Mutating a minibinder against YbeY

The target is the endoribonuclease YbeY from Syntrophomonas wolfei subsp. wolfei.

Target sequence: METMIINQQNKINYTKEMQQVILNVANAVAKMVKLSPNTELSVMIVDNSYIKELNLIYRGENNPTDVLSFAMNELSEEEMDLDLPGEVNVLGDIVVSLEKAVSQSEEYGHSAERELGYLIAHGMLHLLGYDHENEEERNLMRNLEERIMHKVKLER

Starting binder: KMTEKEFNRIKKELYKLAVEKFDELGLSPEEVIESMEDFLKEKGVAEAFIPLFIMFVKSVLRRLAEARQ

Here is the predicted structure of the unmutated complex.
Amino acid sequence: METMIINQQNKINYTKEMQQVILNVANAVAKMVKLSPNTELSVMIVDNSYIKELNLIYRGENNPTDVLSFAMNELSEEEMDLDLPGEVNVLGDIVVSLEKAVSQSEEYGHSAERELGYLIAHGMLHLLGYDHENEEERNLMRNLEERIMHKVKLER
Amino acid sequence: KMTEKEFNRIKKELYKLAVEKFDELGLSPEEVIESMEDFLKEKGVAEAFIPLFIMFVKSVLRRLAEARQ
């Protein structure tokens, strides 16, 4: 799969280690759910102020969040589906606050890189249609997230 | 104000415009991107969303350029 990453913040130093974590997690998710090799993902790295604005506009919530996901929705079309050039499968977009990831990692007692990886896995599962509206769905999603994070550790 | 349906509808418009400007009009990727930014601003899209849409445009342009080879 191909993962495009842009950094739109300067509050936290965005390192090459962080970039590699995002790429490794994205590839681990793709392998777990057997996504096609030409699947694309977009990741935007922002701060709390930026994601708060997006959250207000998109969800009507005036608070920062850690991650937002924007799925490519084929079923909402009234016309024929959009054919992208080539056989690309666009999964969608993940926006993650690096500022929030760092503060959460300090609270939870693990590295910022691991927190960032978790948020990317969580966001990707949402793009893939997993949800947590009920207890069964929450348990499934958490189990998949735990498996993804375990795989990334083993693949070191 | 920005629903999932509206977000995806904008992406579809950008795809059609990018194909027109890149393939039919022969504009450079930089010219296409500038035009898409102008289109998004004219449409009243919040500035915070513009980089997401431009990432999509860049993906479309890369695929169009690959298809020419």
């Amino acid at each position: 799969m191909e993962t495009m990453i842009i950094n739109q913040q300067n509050k936290i130093n965005y390192t090459k280690e962080m970039q590699q974590v995002i790429l490794n997690v994205a590839n681990a998710v793709a392998k777990m759910v057997k996504l096609s090799p030409n699947t694309e993902l977009s990741v935007m790295i922002v701060d709390n102020s930026y994601i708060k604005e997006l959250n207000l506009i998109y969800r009507g919530e005036n608070n920062p969040t850690d991650v937002l996901s924007f799925a490519m929705n084929e079923l909402s079309e009234e016309e024929m589906d959009l054919d992208l050039p080539g056989e690309v499968n666009v999964l969608g977009d993940i926006v993650v606050s690096l500022e929030k990831a760092v503060s959460q990692s300090e609270e939870y007692g693990h590295s910022a890189e691991r927190e960032l990886g978790y948020l990317i896995a969580h966001g990707m599962l949402h793009l893939l249609g997993y949800d947590h509206e009920n207890e069964e769905e929450r348990n499934l999603m958490r189990n998949l997230e735990e498996r993804i994070m375990h795989k990334v550790k083993l693949e070191r | 104000k920005m629903t999932e349906k509206e977000f995806n509808r904008i992406k579809k418009e950008l795809y059609k415009l990018a194909v027109e400007k890149f393939d039919e009009l022969g504009l450079s990727p930089e010219e296409v991107i500038e035009s898409m930014e102008d289109f998004l601003k004219e449409k009243g899209v919040a500035e915070a969303f513009i980089p997401l849409f431009i990432m999509f445009v860049k993906s479309v342009l890369r695929r169009l350029a690959e298809a020419r080879q």

None of these binders has been made or assayed, so every structure and binding outcome is a prediction.

Q: What happens with Y15E in the binder's first helix and R62E in its third?

A: Predicted binding hardly changes, and the starting design remains the running best. Position 15 loses its packing on target L82 and L84. Position 62 trades salt bridges with target E2 and E40 for a like charge near E2. The contacts do not explain why this is tolerated.

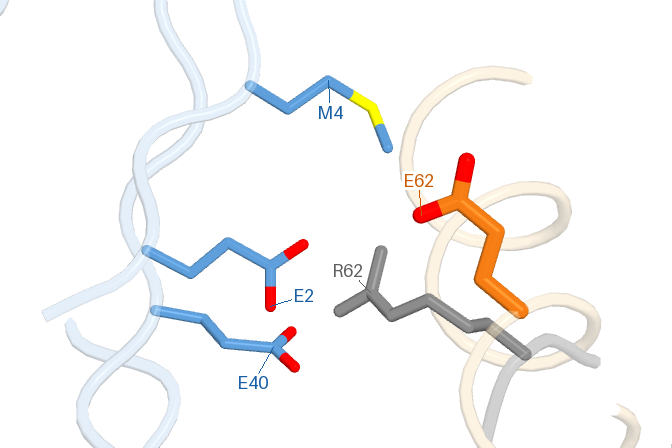
R62E beside target E2, M4 and E40, with the old side chain gray, the new one orange and target residues blue. Each close-up shows one of several predicted models, with close polar atoms joined by dashes; the text counts only contacts that most of the models share.

Q: How does M55Y, in the third helix, fare?

A: The design is far less likely to bind, by the model, and is dropped. Tyrosine keeps methionine's contacts with target M4, I6 and S42 and adds hydrogen bonds to the target backbone. However, binder A48 loses target Y50 and L54, suggesting that the rigid ring displaces the helix.

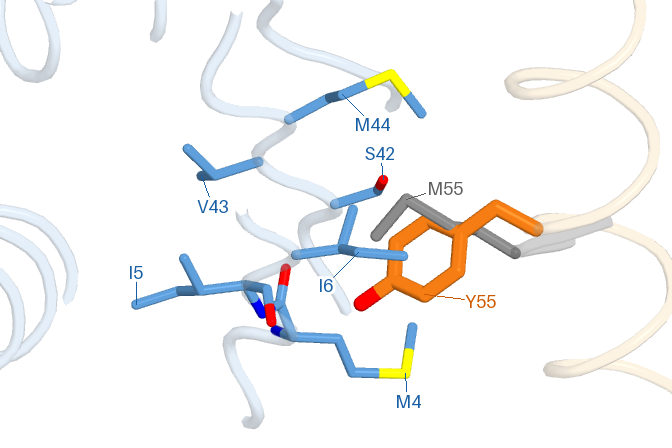
M55Y with target M4, I5, I6 and S42.

Q: What about F7I in the first helix with P51E in the third?

A: Predicted binding stays about level, so neither is kept. Isoleucine preserves phenylalanine's hydrophobic contact with target F70 and also reaches target Y58. Position 51 only grazes the target with either side chain.

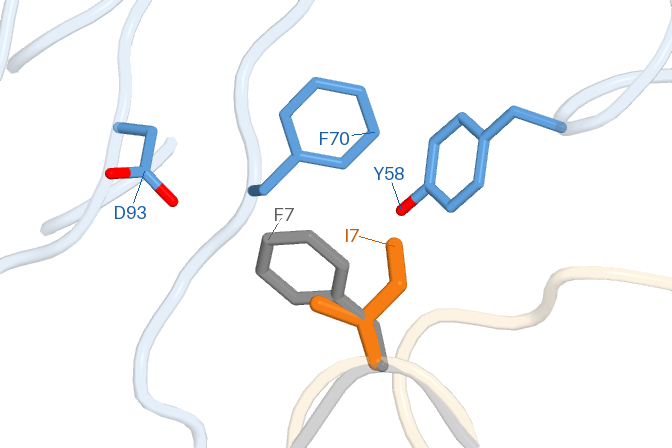
F7I with target Y58, F70 and D93.

Q: What follows from M2F, in the opening loop, and L64Y, late in the third helix?

A: By the model, binding is about as likely as before, and the running best stands. F2 settles against target I57. Y64 retains leucine's contact with target P85 and hydrogen-bonds to the backbone of target D83 and L84. Binder Y15 loses its packing on that same loop, which may cancel the gain.

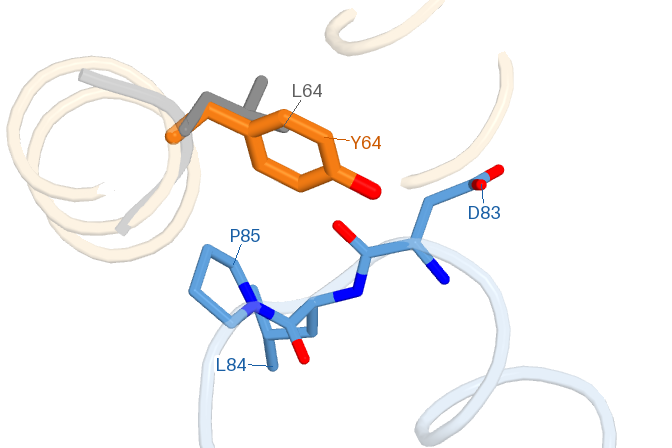
L64Y with target D83, L84 and P85.

Q: How does the binder respond to K11Y, in the first helix, plus L64Q?

A: Predicted binding is weaker, and both are discarded. The salt bridge from K11 to target D93 becomes a hydrogen bond, with the ring resting on target M72, while Q64 lets go of target P85. Losing either the charge pair or the hydrophobic contact could be responsible.

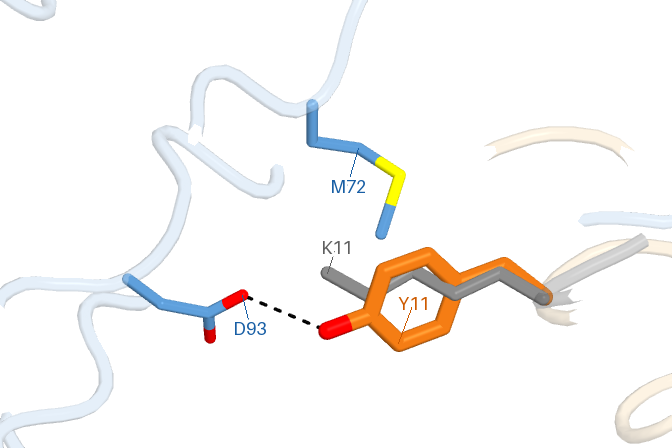
K11Y with target M72 and D93.

Q: What do M2H and the third-helix mutation V60M do?

A: They leave predicted binding slightly weaker and are not kept. H2 and M60 turn marginal contacts with target I57 and L84, respectively, into packing. Perhaps losses elsewhere outweigh this: binder Y15 leaves target L82, and binder L52 leaves target V95.

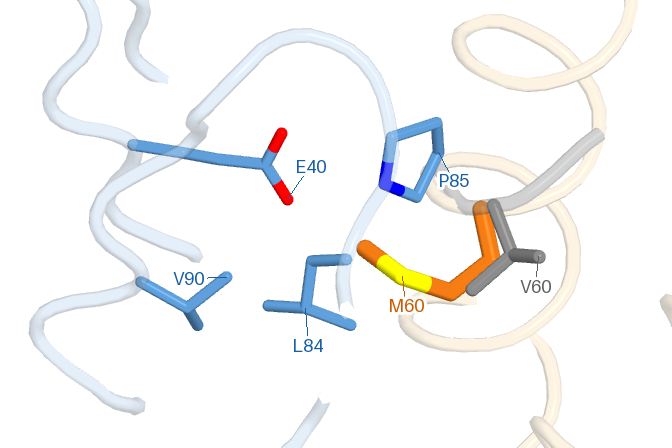
V60M with target E40, L84, P85 and V90.

Q: What is the effect of L52W with M55L, both in the third helix?

A: Predicted binding is far weaker, and the design is set aside. The model cannot place this binder reliably, so its new contacts are unknown. L52 normally nestles among target M44, F70, D93 and V95, where tryptophan may be too bulky, though M55L could share the blame.

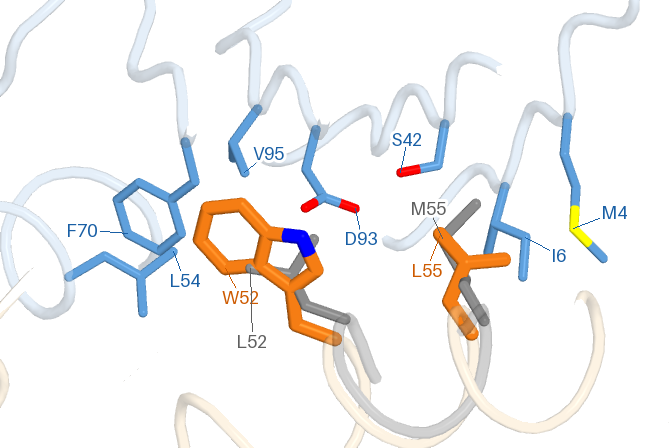
L52W and M55L with target M4, I6, F70 and V95.

Q: How does S59Q, in the third helix, turn out?

A: This design is more likely to bind, by the model, and becomes the running best. Serine's hydrogen bond to target E40 gives way to packing against target M4 and E40. The longer side chain probably covers these strands more fully.

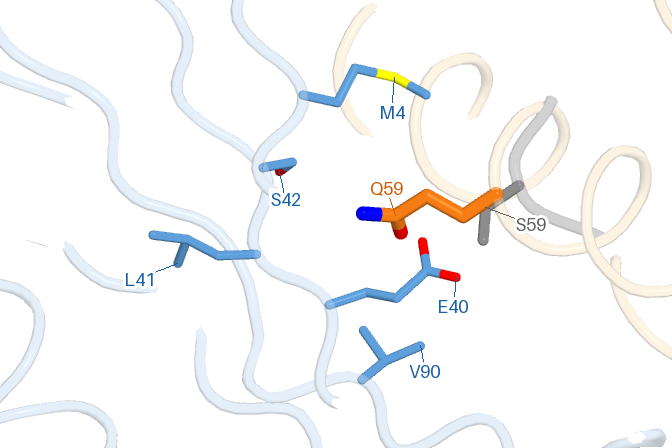
S59Q with target M4, E40 and V90.

Q: What comes of E66K, near the binder's C-terminus?

A: There is little change in predicted binding, so E66 stays. Glutamate has no lasting partner, whereas lysine forms a salt bridge with target E2. Charge pairs at an interface's edge often contribute little because water competes for them, which may apply here.

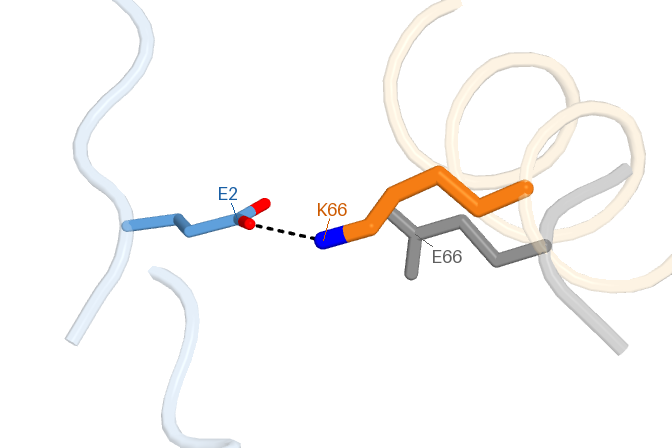
E66K with target E2.

Q: And K1S, at the N-terminus, together with Q59M?

A: Predicted binding is stronger, and both carry forward. Position 1 merely brushes target I57 before and after. M59 stays against target E40 but exchanges target M4 for L84 and V90, nonpolar partners well suited to methionine. That is the likelier cause, although neither mutation is tried alone.

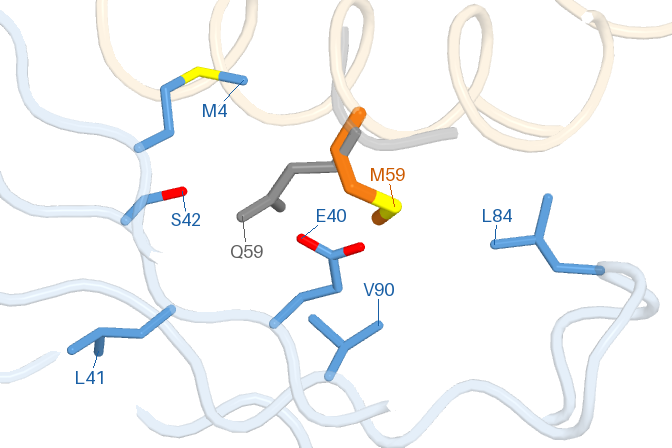
Q59M with target M4, E40, L84 and V90.

Q: Where do E4L, in the first helix, and S28T, in a loop, lead?

A: The model makes this design more likely to bind, and it takes over as the running best. E4 lies against target Y58 and close to the like charge of target E74. Leucine keeps Y58 and adds target F70, plausibly replacing repulsion with hydrophobic packing. Position 28 has no stable target contact either way, but its contribution cannot be separated out.

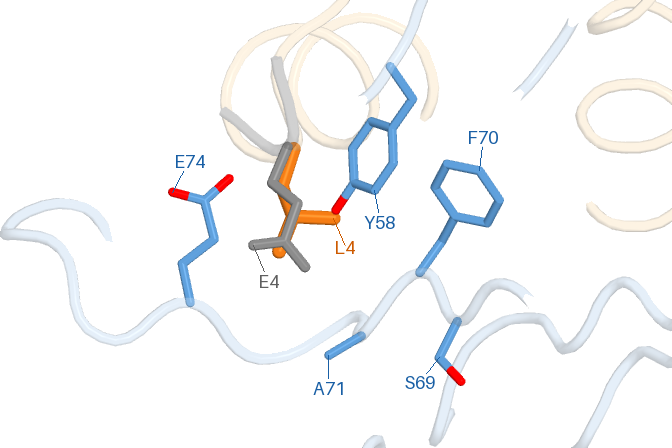
E4L with target Y58, F70 and E74.

Q: What happens with N8I in the first helix and F49Y in the third?

A: Binding is less likely, by the model, so neither stays. I8 touches target M72, E74 and L75, but its side chain cannot make asparagine's hydrogen bond to the backbone of target A71. Y49 keeps phenylalanine's packing and adds a hydrogen bond to the backbone of target L54. The cost could lie in the lost bond or in fitting a hydroxyl into a nonpolar patch.

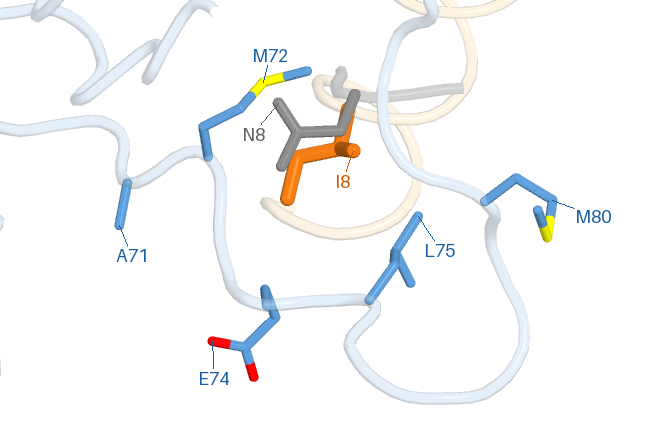
N8I with target A71, M72, E74 and L75.

Q: How does F7Y fare on its own?

A: Predicted binding is much the same, and F7 is retained. Both rings lie against target F70 and D93. The hydroxyl adds a hydrogen bond to D93, perhaps only repaying the cost of shedding water.

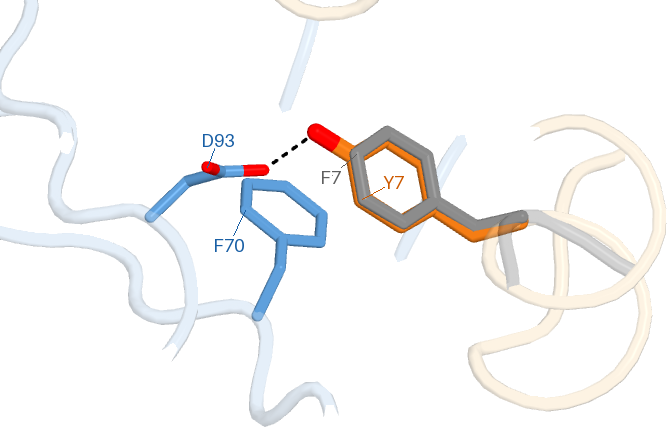
F7Y with target F70 and D93.

Q: What about M2W with Y15V?

A: The pair weakens predicted binding and is dropped. Position 2 loses a backbone-to-backbone hydrogen bond with target I57. V15 still reaches target L82 and L84 but lacks tyrosine's packing and backbone hydrogen bond at target D83. Since an earlier design tolerates Y15E, losing tyrosine may not be the whole explanation.

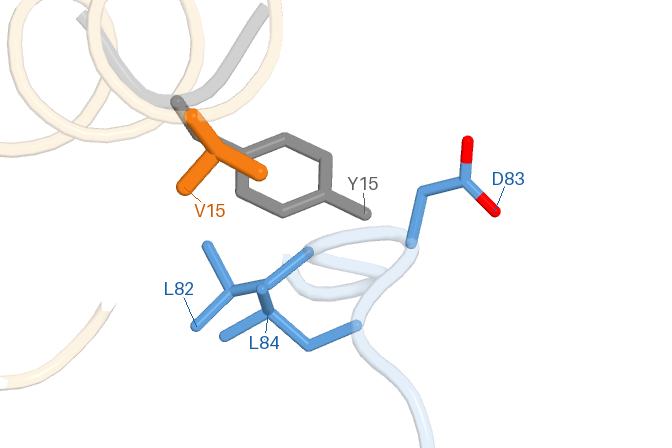
Y15V with target L82, D83 and L84.

Q: What do the third-helix neighbours R63L and L64T do?

A: The design is about equally likely to bind, by the model, and the running best holds. L63 gives up arginine's salt bridge with target E40 but stays against target V88, while position 64 only skims target P85 in both forms. This salt bridge seems dispensable, possibly because binder R62 also pairs with E40.

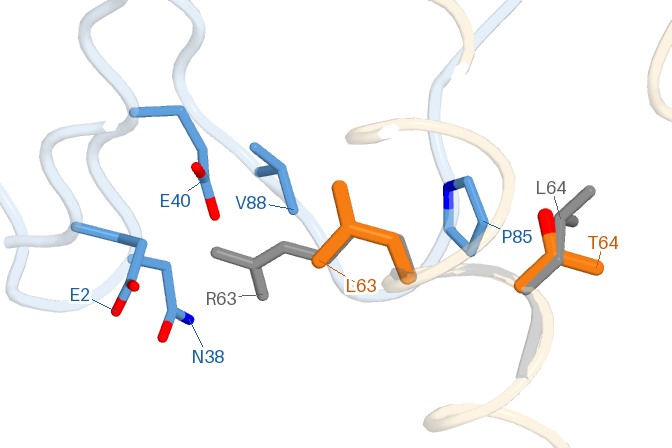
R63L and L64T with target E40, P85 and V88.

The best design overall carries K1S, E4L, S28T and S59M, and its predicted binding is far stronger than the starting design's, with a confidently modelled interface.

Final binder: SMTLKEFNRIKKELYKLAVEKFDELGLTPEEVIESMEDFLKEKGVAEAFIPLFIMFVKMVLRRLAEARQ

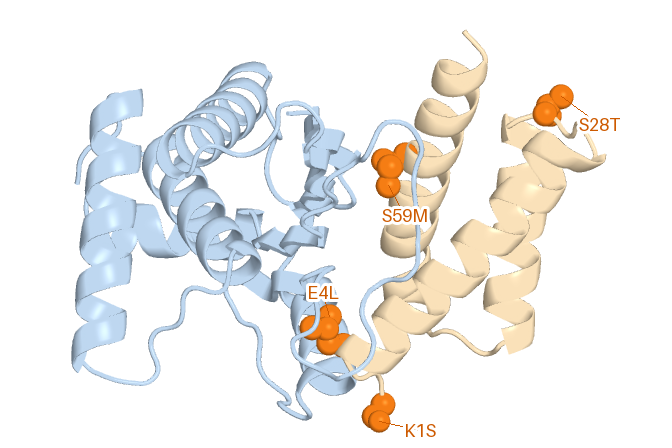
The final complex, with the target pale blue, the binder pale orange and side chains that differ from the start as orange spheres.

The predictions favor a largely hydrophobic face built from the binder's first and third helices. Binder L4, F7, F49 and L52 gather around target F70, with isoleucine or tyrosine also tolerated at position 7. Flexible methionines suit position 55, against target M4 and I6, and position 59, against target L84 and V90. Polar contacts that appear worth keeping join binder N8 to the backbone of target A71, and binder K11 to target D93.

The predictions argue against tyrosine at binder position 55 and, less certainly because the mutations come in pairs, against tryptophan at 52 and a negative charge at 4. Salt bridges from binder positions 62, 63 and 66 seem to matter little, and an extra hydrogen bond is no guarantee of stronger predicted binding.